Reading mutations at a minibinder interface

The target is a bacterial ribosomal-protein-alanine acetyltransferase: MLEVLVRKMLPRDVDQIMEIESVSFGPYHWSPQAFNSEMNNKLGHYITVIDKNSQKVIGYCGFWLIFDEAHITTIAVHPDYRKNSIGELLLQNMLKVGYENNAKWFTLEVRASNTSAQNLYYKYGFKSLGLRKKYYQDNEEDALIMWTENIWDSQFKENLQVLKDNLINKQIITLMS

The starting binder has 69 residues: MSSEALRFLRILVFLYDKFADDPEKREAVAEVVDWVFELSDKNGGKAFTEEEYDEVNEKIYDLVKEARQ

Computed backbone of the complex, before any changes:
Amino acid sequence: MLEVLVRKMLPRDVDQIMEIESVSFGPYHWSPQAFNSEMNNKLGHYITVIDKNSQKVIGYCGFWLIFDEAHITTIAVHPDYRKNSIGELLLQNMLKVGYENNAKWFTLEVRASNTSAQNLYYKYGFKSLGLRKKYYQDNEEDALIMWTENIWDSQFKENLQVLKDNLINKQIITLMS
Amino acid sequence: MSSEALRFLRILVFLYDKFADDPEKREAVAEVVDWVFELSDKNGGKAFTEEEYDEVNEKIYDLVKEARQ
């Protein structure tokens, strides 16, 4: 049973975040300075997931709230924890923060080859609405542009509630601070 | 050009498209785009310092907050 803490990203997280970031994003990885600045960004909302037993950062994410649209800027899970539904937990918590801040839509870009991430986003009500050709400079890979419907629609909320209940049943214990 | 500069440009392109019917706001976005290019050229395409990053973030925040004239 994995016990986790989900909380606002803090400056002390950055060193451990960089361990995940560098192996997760290759040439697109952020600098430590970028994470420091994003925590002070008035449009930014950043979240860290901590393994309560080891005190390790095991995931992080965030978005810019631009008007009523949440533009996901990053989401990553520690490689050793990828079979523990941390990506779902991060996405659910971004949606929670989005509701608290009156976001109506979420959007992101994802590599065309990253079918695992795409399936997660489809599960949460994202749909592919476009393509950016040769978006990723390392291999000239296309990016899918994905958007949710309005997250306040009853159908979206009902699906999200089912997904929240299912995540609890996977024996991930979330302790909020 | 760094990954951070590219991310700024992605958001700025989005804002430019969002302001399709507002030439003054489109010009304001274009000015920030020019600023990001100038900053990237000045630093040789390296990652932004924290101060440079904060400055661009503030310019983007101003576009979102005050460009609705």

The binder's first helix lies against target Tyr28, Trp30, Trp64 and His71, and forms salt bridges with target Glu69 and Glu109. Its third helix follows the target from Gln33 to Leu43 and reaches target Phe67. All structures and binding effects here are computed estimates, which only experiments could confirm. Each design is made from the baseline, the best binder so far, and compared with it.

Problem: What does Ser3Tyr + Glu50Thr do to the starting binder?

Solution: It comes out about level in the prediction and is not kept. In the first helix, Tyr3 still rests against target Tyr28 but loses serine's hydrogen bond to the target His29 backbone. In the third, Thr50 only grazes target Gln33 and Ser37, which Glu50 engages. New contacts elsewhere, including binder Leu15 with target Phe67, may compensate.

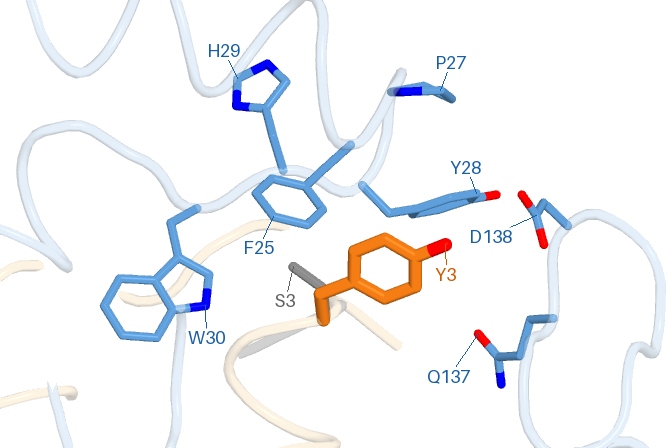
Ser3Tyr near target Tyr28, His29 and Trp30, with the old side chain gray, the new one orange and target residues blue. In every panel, a dashed line is a polar contact in that particular model; the text counts only contacts that most of the models share.

Problem: How does Phe19Arg + Asp54Glu fare?

Solution: This design comes out behind and is dropped. The binder's loop residue Phe19 lies against target Phe67, whereas arginine finds no lasting partner. Glu54 preserves the hydrogen bond to target Ser37, but binder Asn57 loses hold of target Glu38 and Asn41. Either mutation could be responsible.

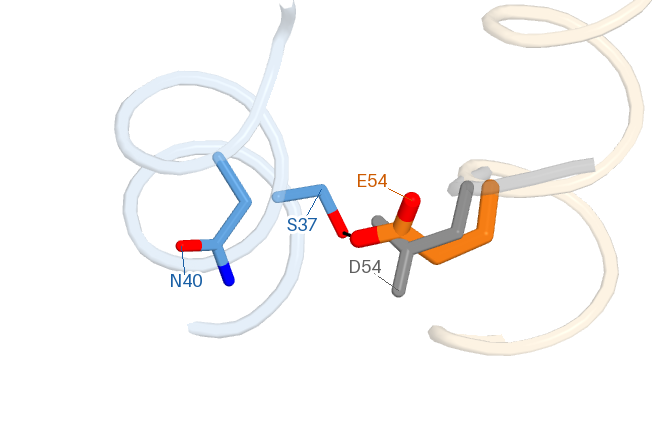
Asp54Glu beside target Ser37 and Asn40.

Problem: What follows from Leu6Lys + Tyr61Ile?

Solution: The prediction puts it far behind, so the baseline stays. Binder Leu6 only brushes target Gln137, while Tyr61 covers target Lys42 and Leu43. The variant cannot be placed reliably, so contacts cannot tell us whether the added charge or the missing ring matters more.

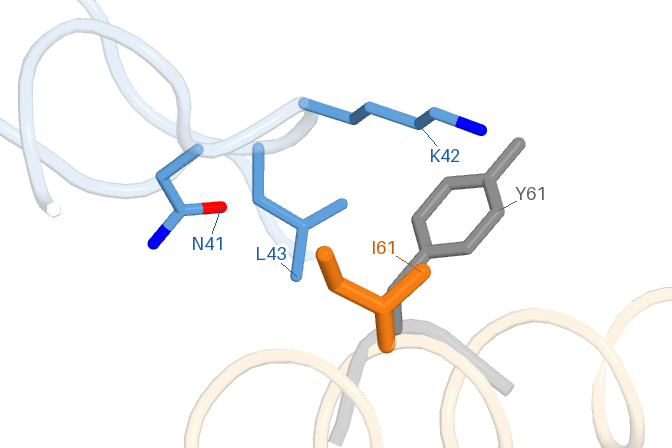
Tyr61Ile with target Asn41, Lys42 and Leu43.

Problem: Where does Ser3Pro + Glu4Arg land?

Solution: It lands far behind, with no dependable bound structure, and is discarded. In the baseline, Ser3 hydrogen-bonds to the target His29 backbone, and Glu4 to both backbone and side chain of target Ser31. Removing the hydroxyl and reversing the charge plausibly unfastens the start of the first helix.

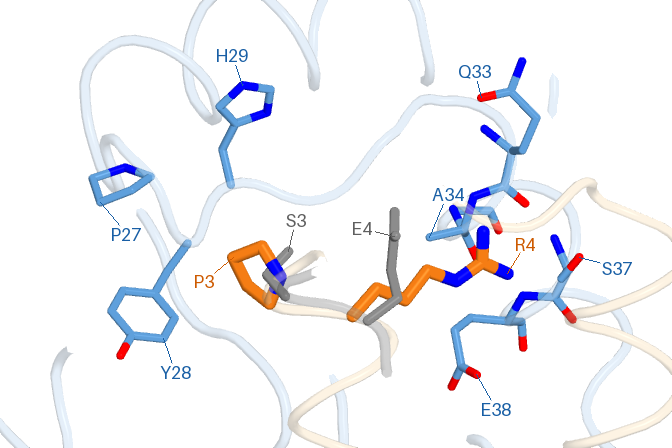
Ser3Pro + Glu4Arg laid onto the earlier pose, near target Tyr28, His29 and Ala34.

Problem: How does Arg7His + Glu50Gln compare?

Solution: It comes out ahead in the prediction and becomes the baseline. Binder Arg7 leans on target Trp30; the compact histidine ring also reaches target Trp64 and Thr73 and hydrogen-bonds to Glu38, while binder Asn57 loses its bond to that glutamate. Gln50 stays against target Gln33 without the backbone bond to Ser37. Histidine seems suited to this mixed aromatic and polar patch, though its contribution is not isolated.

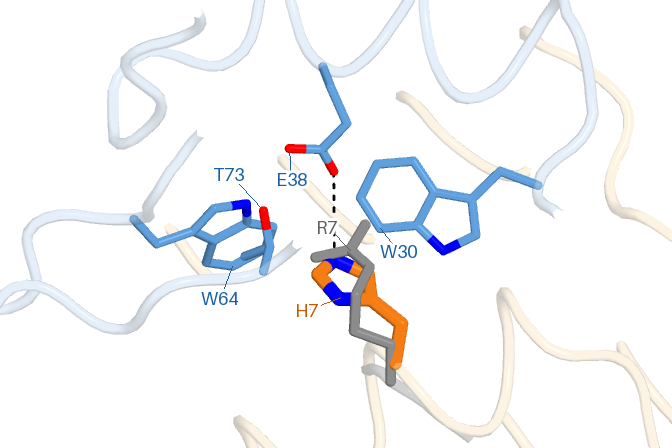
Arg7His among target Trp30, Glu38, Trp64 and Thr73.

Problem: What happens with Phe19Arg + Asp54Tyr?

Solution: The pair falls far behind and is set aside. It removes the binder ring facing target Phe67 and the aspartate bonded to target Ser37, and no trustworthy pose emerges. The setback exceeds that of Phe19Arg + Asp54Glu, hinting that tyrosine is too bulky at position 54, although the baseline also differs.

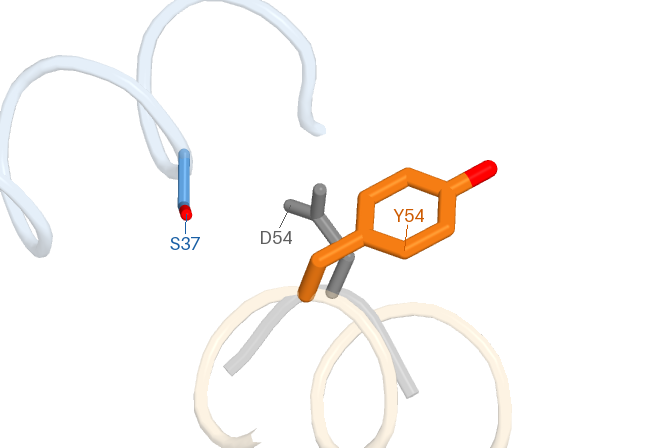
Asp54Tyr next to target Ser37.

Problem: What is the effect of Ile11Arg alone?

Solution: The prediction places it ahead, and it is carried forward. Binder Ile11 makes hydrophobic contact with target Trp64 and Ile66. Arginine retains Trp64, meets target His71 and forms a salt bridge with target Glu109, while binder Arg10 switches from that glutamate to target Tyr135. A long stem with a charged tip probably serves both rings and acid, outweighing the loss of binder His7's bond to target Glu38.

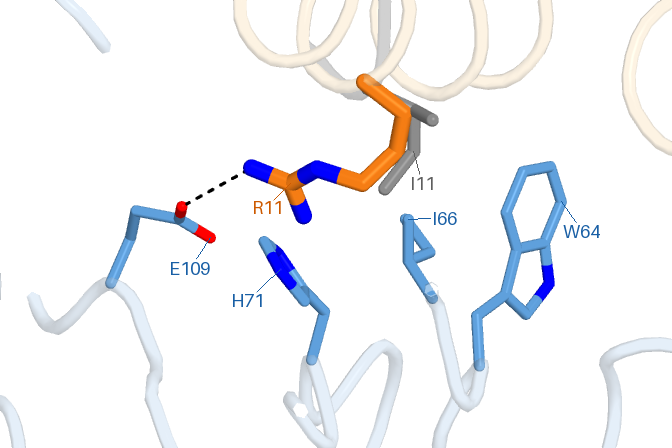
Ile11Arg with target Trp64, Ile66, His71 and Glu109.

Problem: How does Leu6Asp + Phe14Tyr turn out?

Solution: It comes out ahead, and both first-helix mutations join the baseline. Asp6 keeps contact with target Gln137 and adds a hydrogen bond to target Tyr28. Tyr14 stays on target His71, trades target Ile66 for Trp147, and hydrogen-bonds to target Glu69, which phenylalanine merely touches. Either new polar pairing may help.

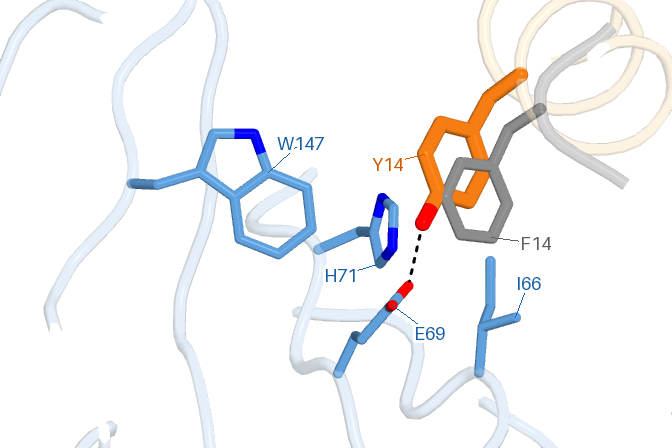
Phe14Tyr among target Ile66, Glu69, His71 and Trp147.

Problem: What does Tyr61Phe change?

Solution: The predicted result is roughly a tie, so the binder retains Tyr61. Both rings rest on target Lys42 and Leu43, suggesting that the hydroxyl adds little.

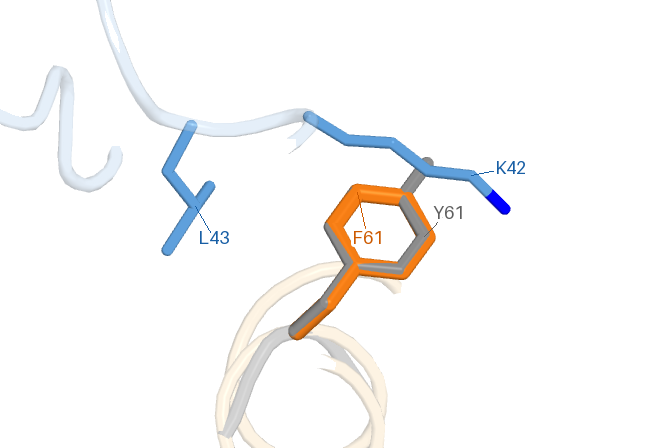
Tyr61Phe beside target Lys42 and Leu43.

Problem: How does Lys18Arg perform?

Solution: It comes out about even and is not adopted. Near the end of the binder's first helix, either long, positive side chain can lie along target Phe67 and form a salt bridge with target Glu69.

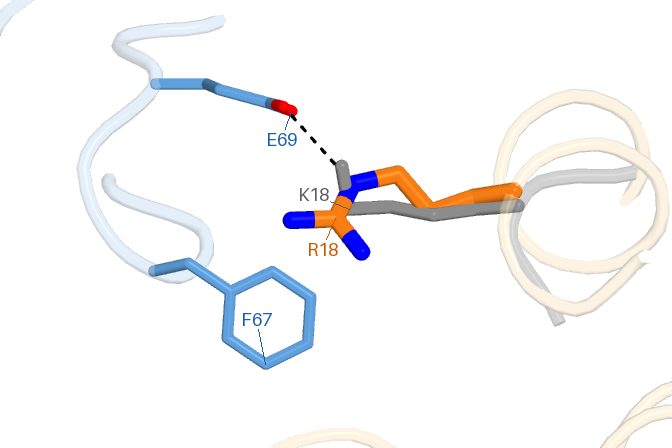
Lys18Arg with target Phe67 and Glu69.

Problem: What comes of Met1Asn + Leu15Val?

Solution: It comes out behind in the prediction and is dropped. The backbone of binder Met1 hydrogen-bonds to target Gln137, whereas Asn1 sits against target Tyr28. Position 15 hardly reaches target Ile66 in either form. The lost bond or valine's poorer fit to a helix could explain the cost.

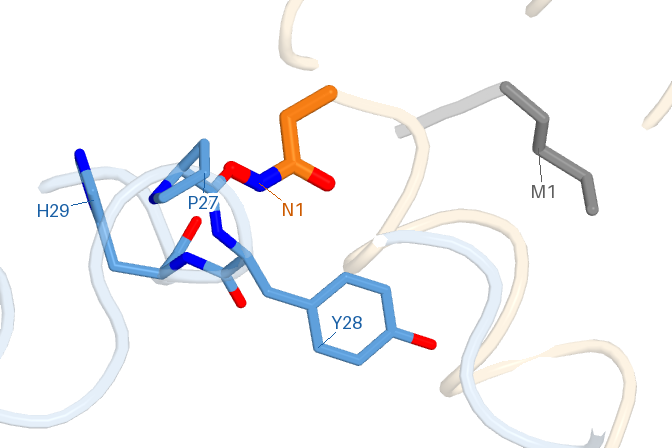
Met1Asn near target Pro27, Tyr28 and His29, with the old binder laid onto the new pose.

Problem: Where does Ser3Ala + Lys18Arg stand?

Solution: This pair comes out ahead and is the new baseline. Ala3 nestles against target Tyr28 and His29, giving up serine's hydrogen bonds to their backbone, and binder Asp6 also loses its bond to Tyr28. Arg18 repeats lysine's contacts. Since Lys18Arg alone is neutral, alanine probably makes the difference, perhaps through close fit or its preference for helices.

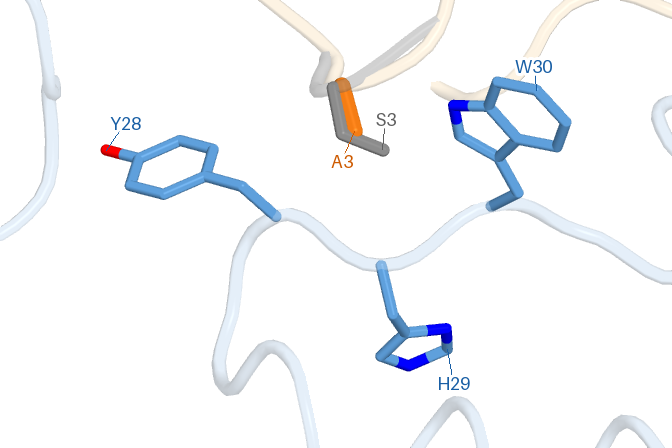
Ser3Ala beside target Tyr28, His29 and Trp30.

Problem: What does Asp62Asn do?

Solution: The prediction is essentially unchanged, and the baseline stands. Neither side chain at this third-helix position consistently meets the target, which may be why removing the charge matters little.

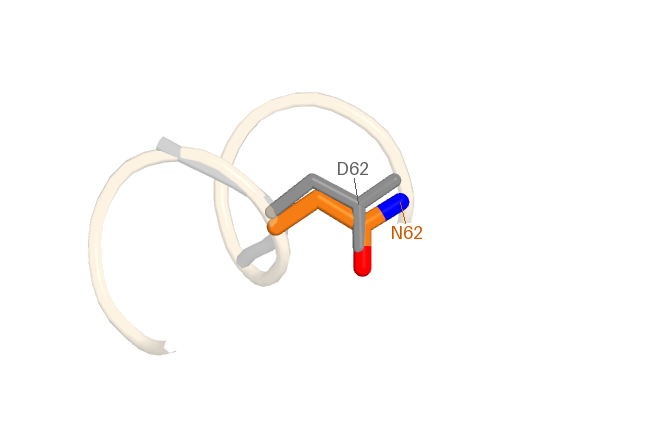
Asp62Asn, with no target residue close enough to draw.

Problem: How does Ala3Leu + Arg18Tyr + Tyr53Ile + Glu58Arg fare?

Solution: It comes out far behind and is discarded. The binder shifts: Leu3 moves to target Ser31, and binder Glu4 loses its bond to that residue's backbone. Tyr18 replaces the salt bridge to target Glu69 with a hydrogen bond. Ile53 keeps target Ser37 but loses Ala34 and tyrosine's bond to Glu38, while Arg58 loses a faint contact with target Lys42. No single mutation can be blamed.

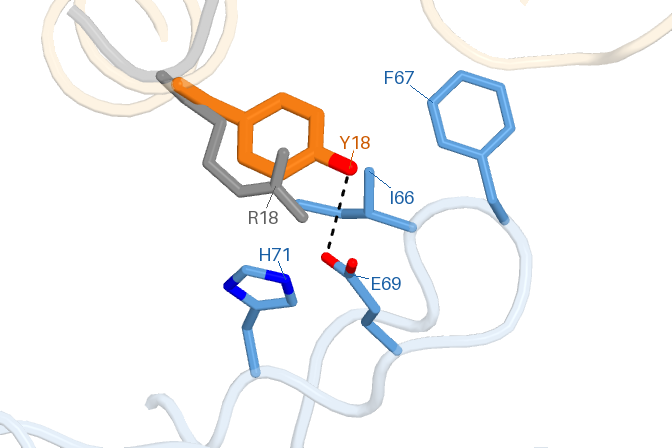
Arg18Tyr near target Ile66, Phe67, Glu69 and His71, with the old binder laid onto the new pose.

Problem: What about Arg18Tyr + Asp54Ser?

Solution: The prediction leaves it behind, and neither mutation is kept. Tyr18 still touches target Phe67 but cannot form the salt bridge with target Glu69. Ser54 maintains the hydrogen bond to target Ser37. The missing charge pair is a likely cause, though binder Phe48 also loses a backbone bond to target Gln33.

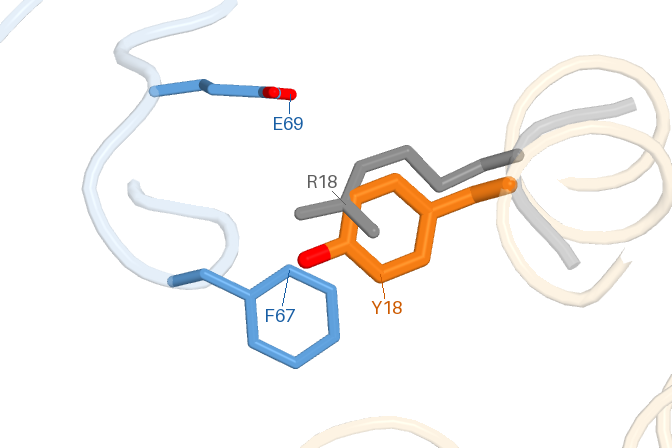
Arg18Tyr beside target Phe67 and Glu69.

Problem: What results from Glu27Gln + Lys65Glu?

Solution: It runs about level with the baseline, which stays. These positions, in the binder's second and third helices, have no persistent target partner before or after, so their charges appear to matter little.

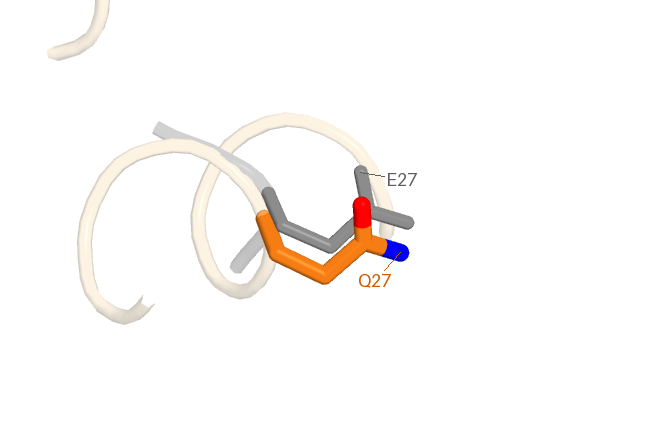
Glu27Gln, with no target residue near enough to show.

Problem: How does Asn57Leu + Tyr61Phe + Val64Ile + Ala67Leu compare?

Solution: It comes out ahead in the prediction, and all four third-helix mutations are kept. Leu57 exchanges a hydrogen bond to target Asn41 for packing across target Ser37, Asn41 and Trp64. Phe61 and Ile64 retain their predecessors' partners, and Leu67 reaches target Phe67, which alanine does not steadily touch. A fuller hydrophobic face probably helps; Tyr61Phe alone is neutral on an earlier baseline, and the others are not isolated.

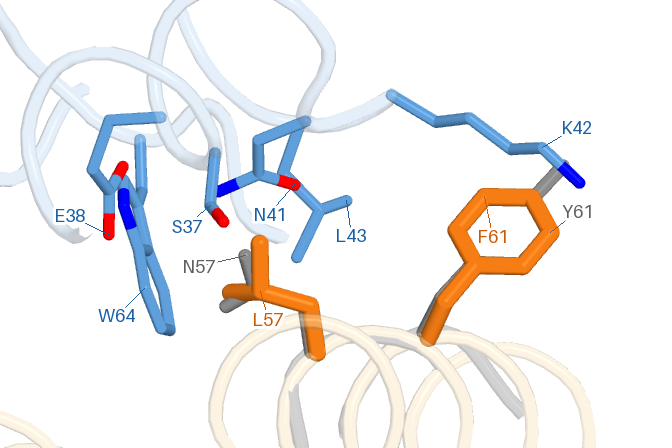
Asn57Leu + Tyr61Phe with target Ser37, Asn41, Lys42, Leu43 and Trp64.

This last design is the best overall, predicted to be far ahead of the start: MSAEADHFLRRLVYLYDRFADDPEKREAVAEVVDWVFELSDKNGGKAFTQEEYDEVLEKIFDLIKELRQ

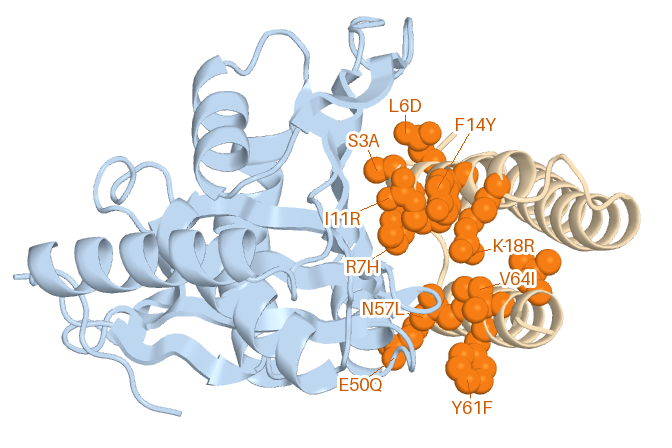
The final complex, with the target pale blue, the binder pale orange and side chains that differ from the start as orange spheres.

What does this target want from a binder? Along the first helix, the predictions favor a small Ala3 against target Tyr28 and His29, Glu4 bonded to target Ser31, and His7 and Phe8 against target Trp64. Further along, they favor side chains that combine packing with a polar tip: Arg11 paired with target Glu109, and Tyr14 and Arg18 with target Glu69.

Along the third helix, they favor hydrogen bonds from Tyr53 and Asp54 to target Glu38 and Ser37, respectively. Beyond these comes a hydrophobic strip of Leu57, Ile60, an aromatic ring at 61, Ile64 and Leu67, covering target Trp64, Leu43, Ile66 and Phe67. The binder's loop residue Phe19 also meets target Phe67.

The predictions argue against designs that put arginine at binder position 4 or 19, remove the positive charge at 18, or replace the ring at 53 or 61 with isoleucine, though each warning comes from combined mutations. The charge changes tried away from the interface, at 27, 62 and 65, offer no predicted gain.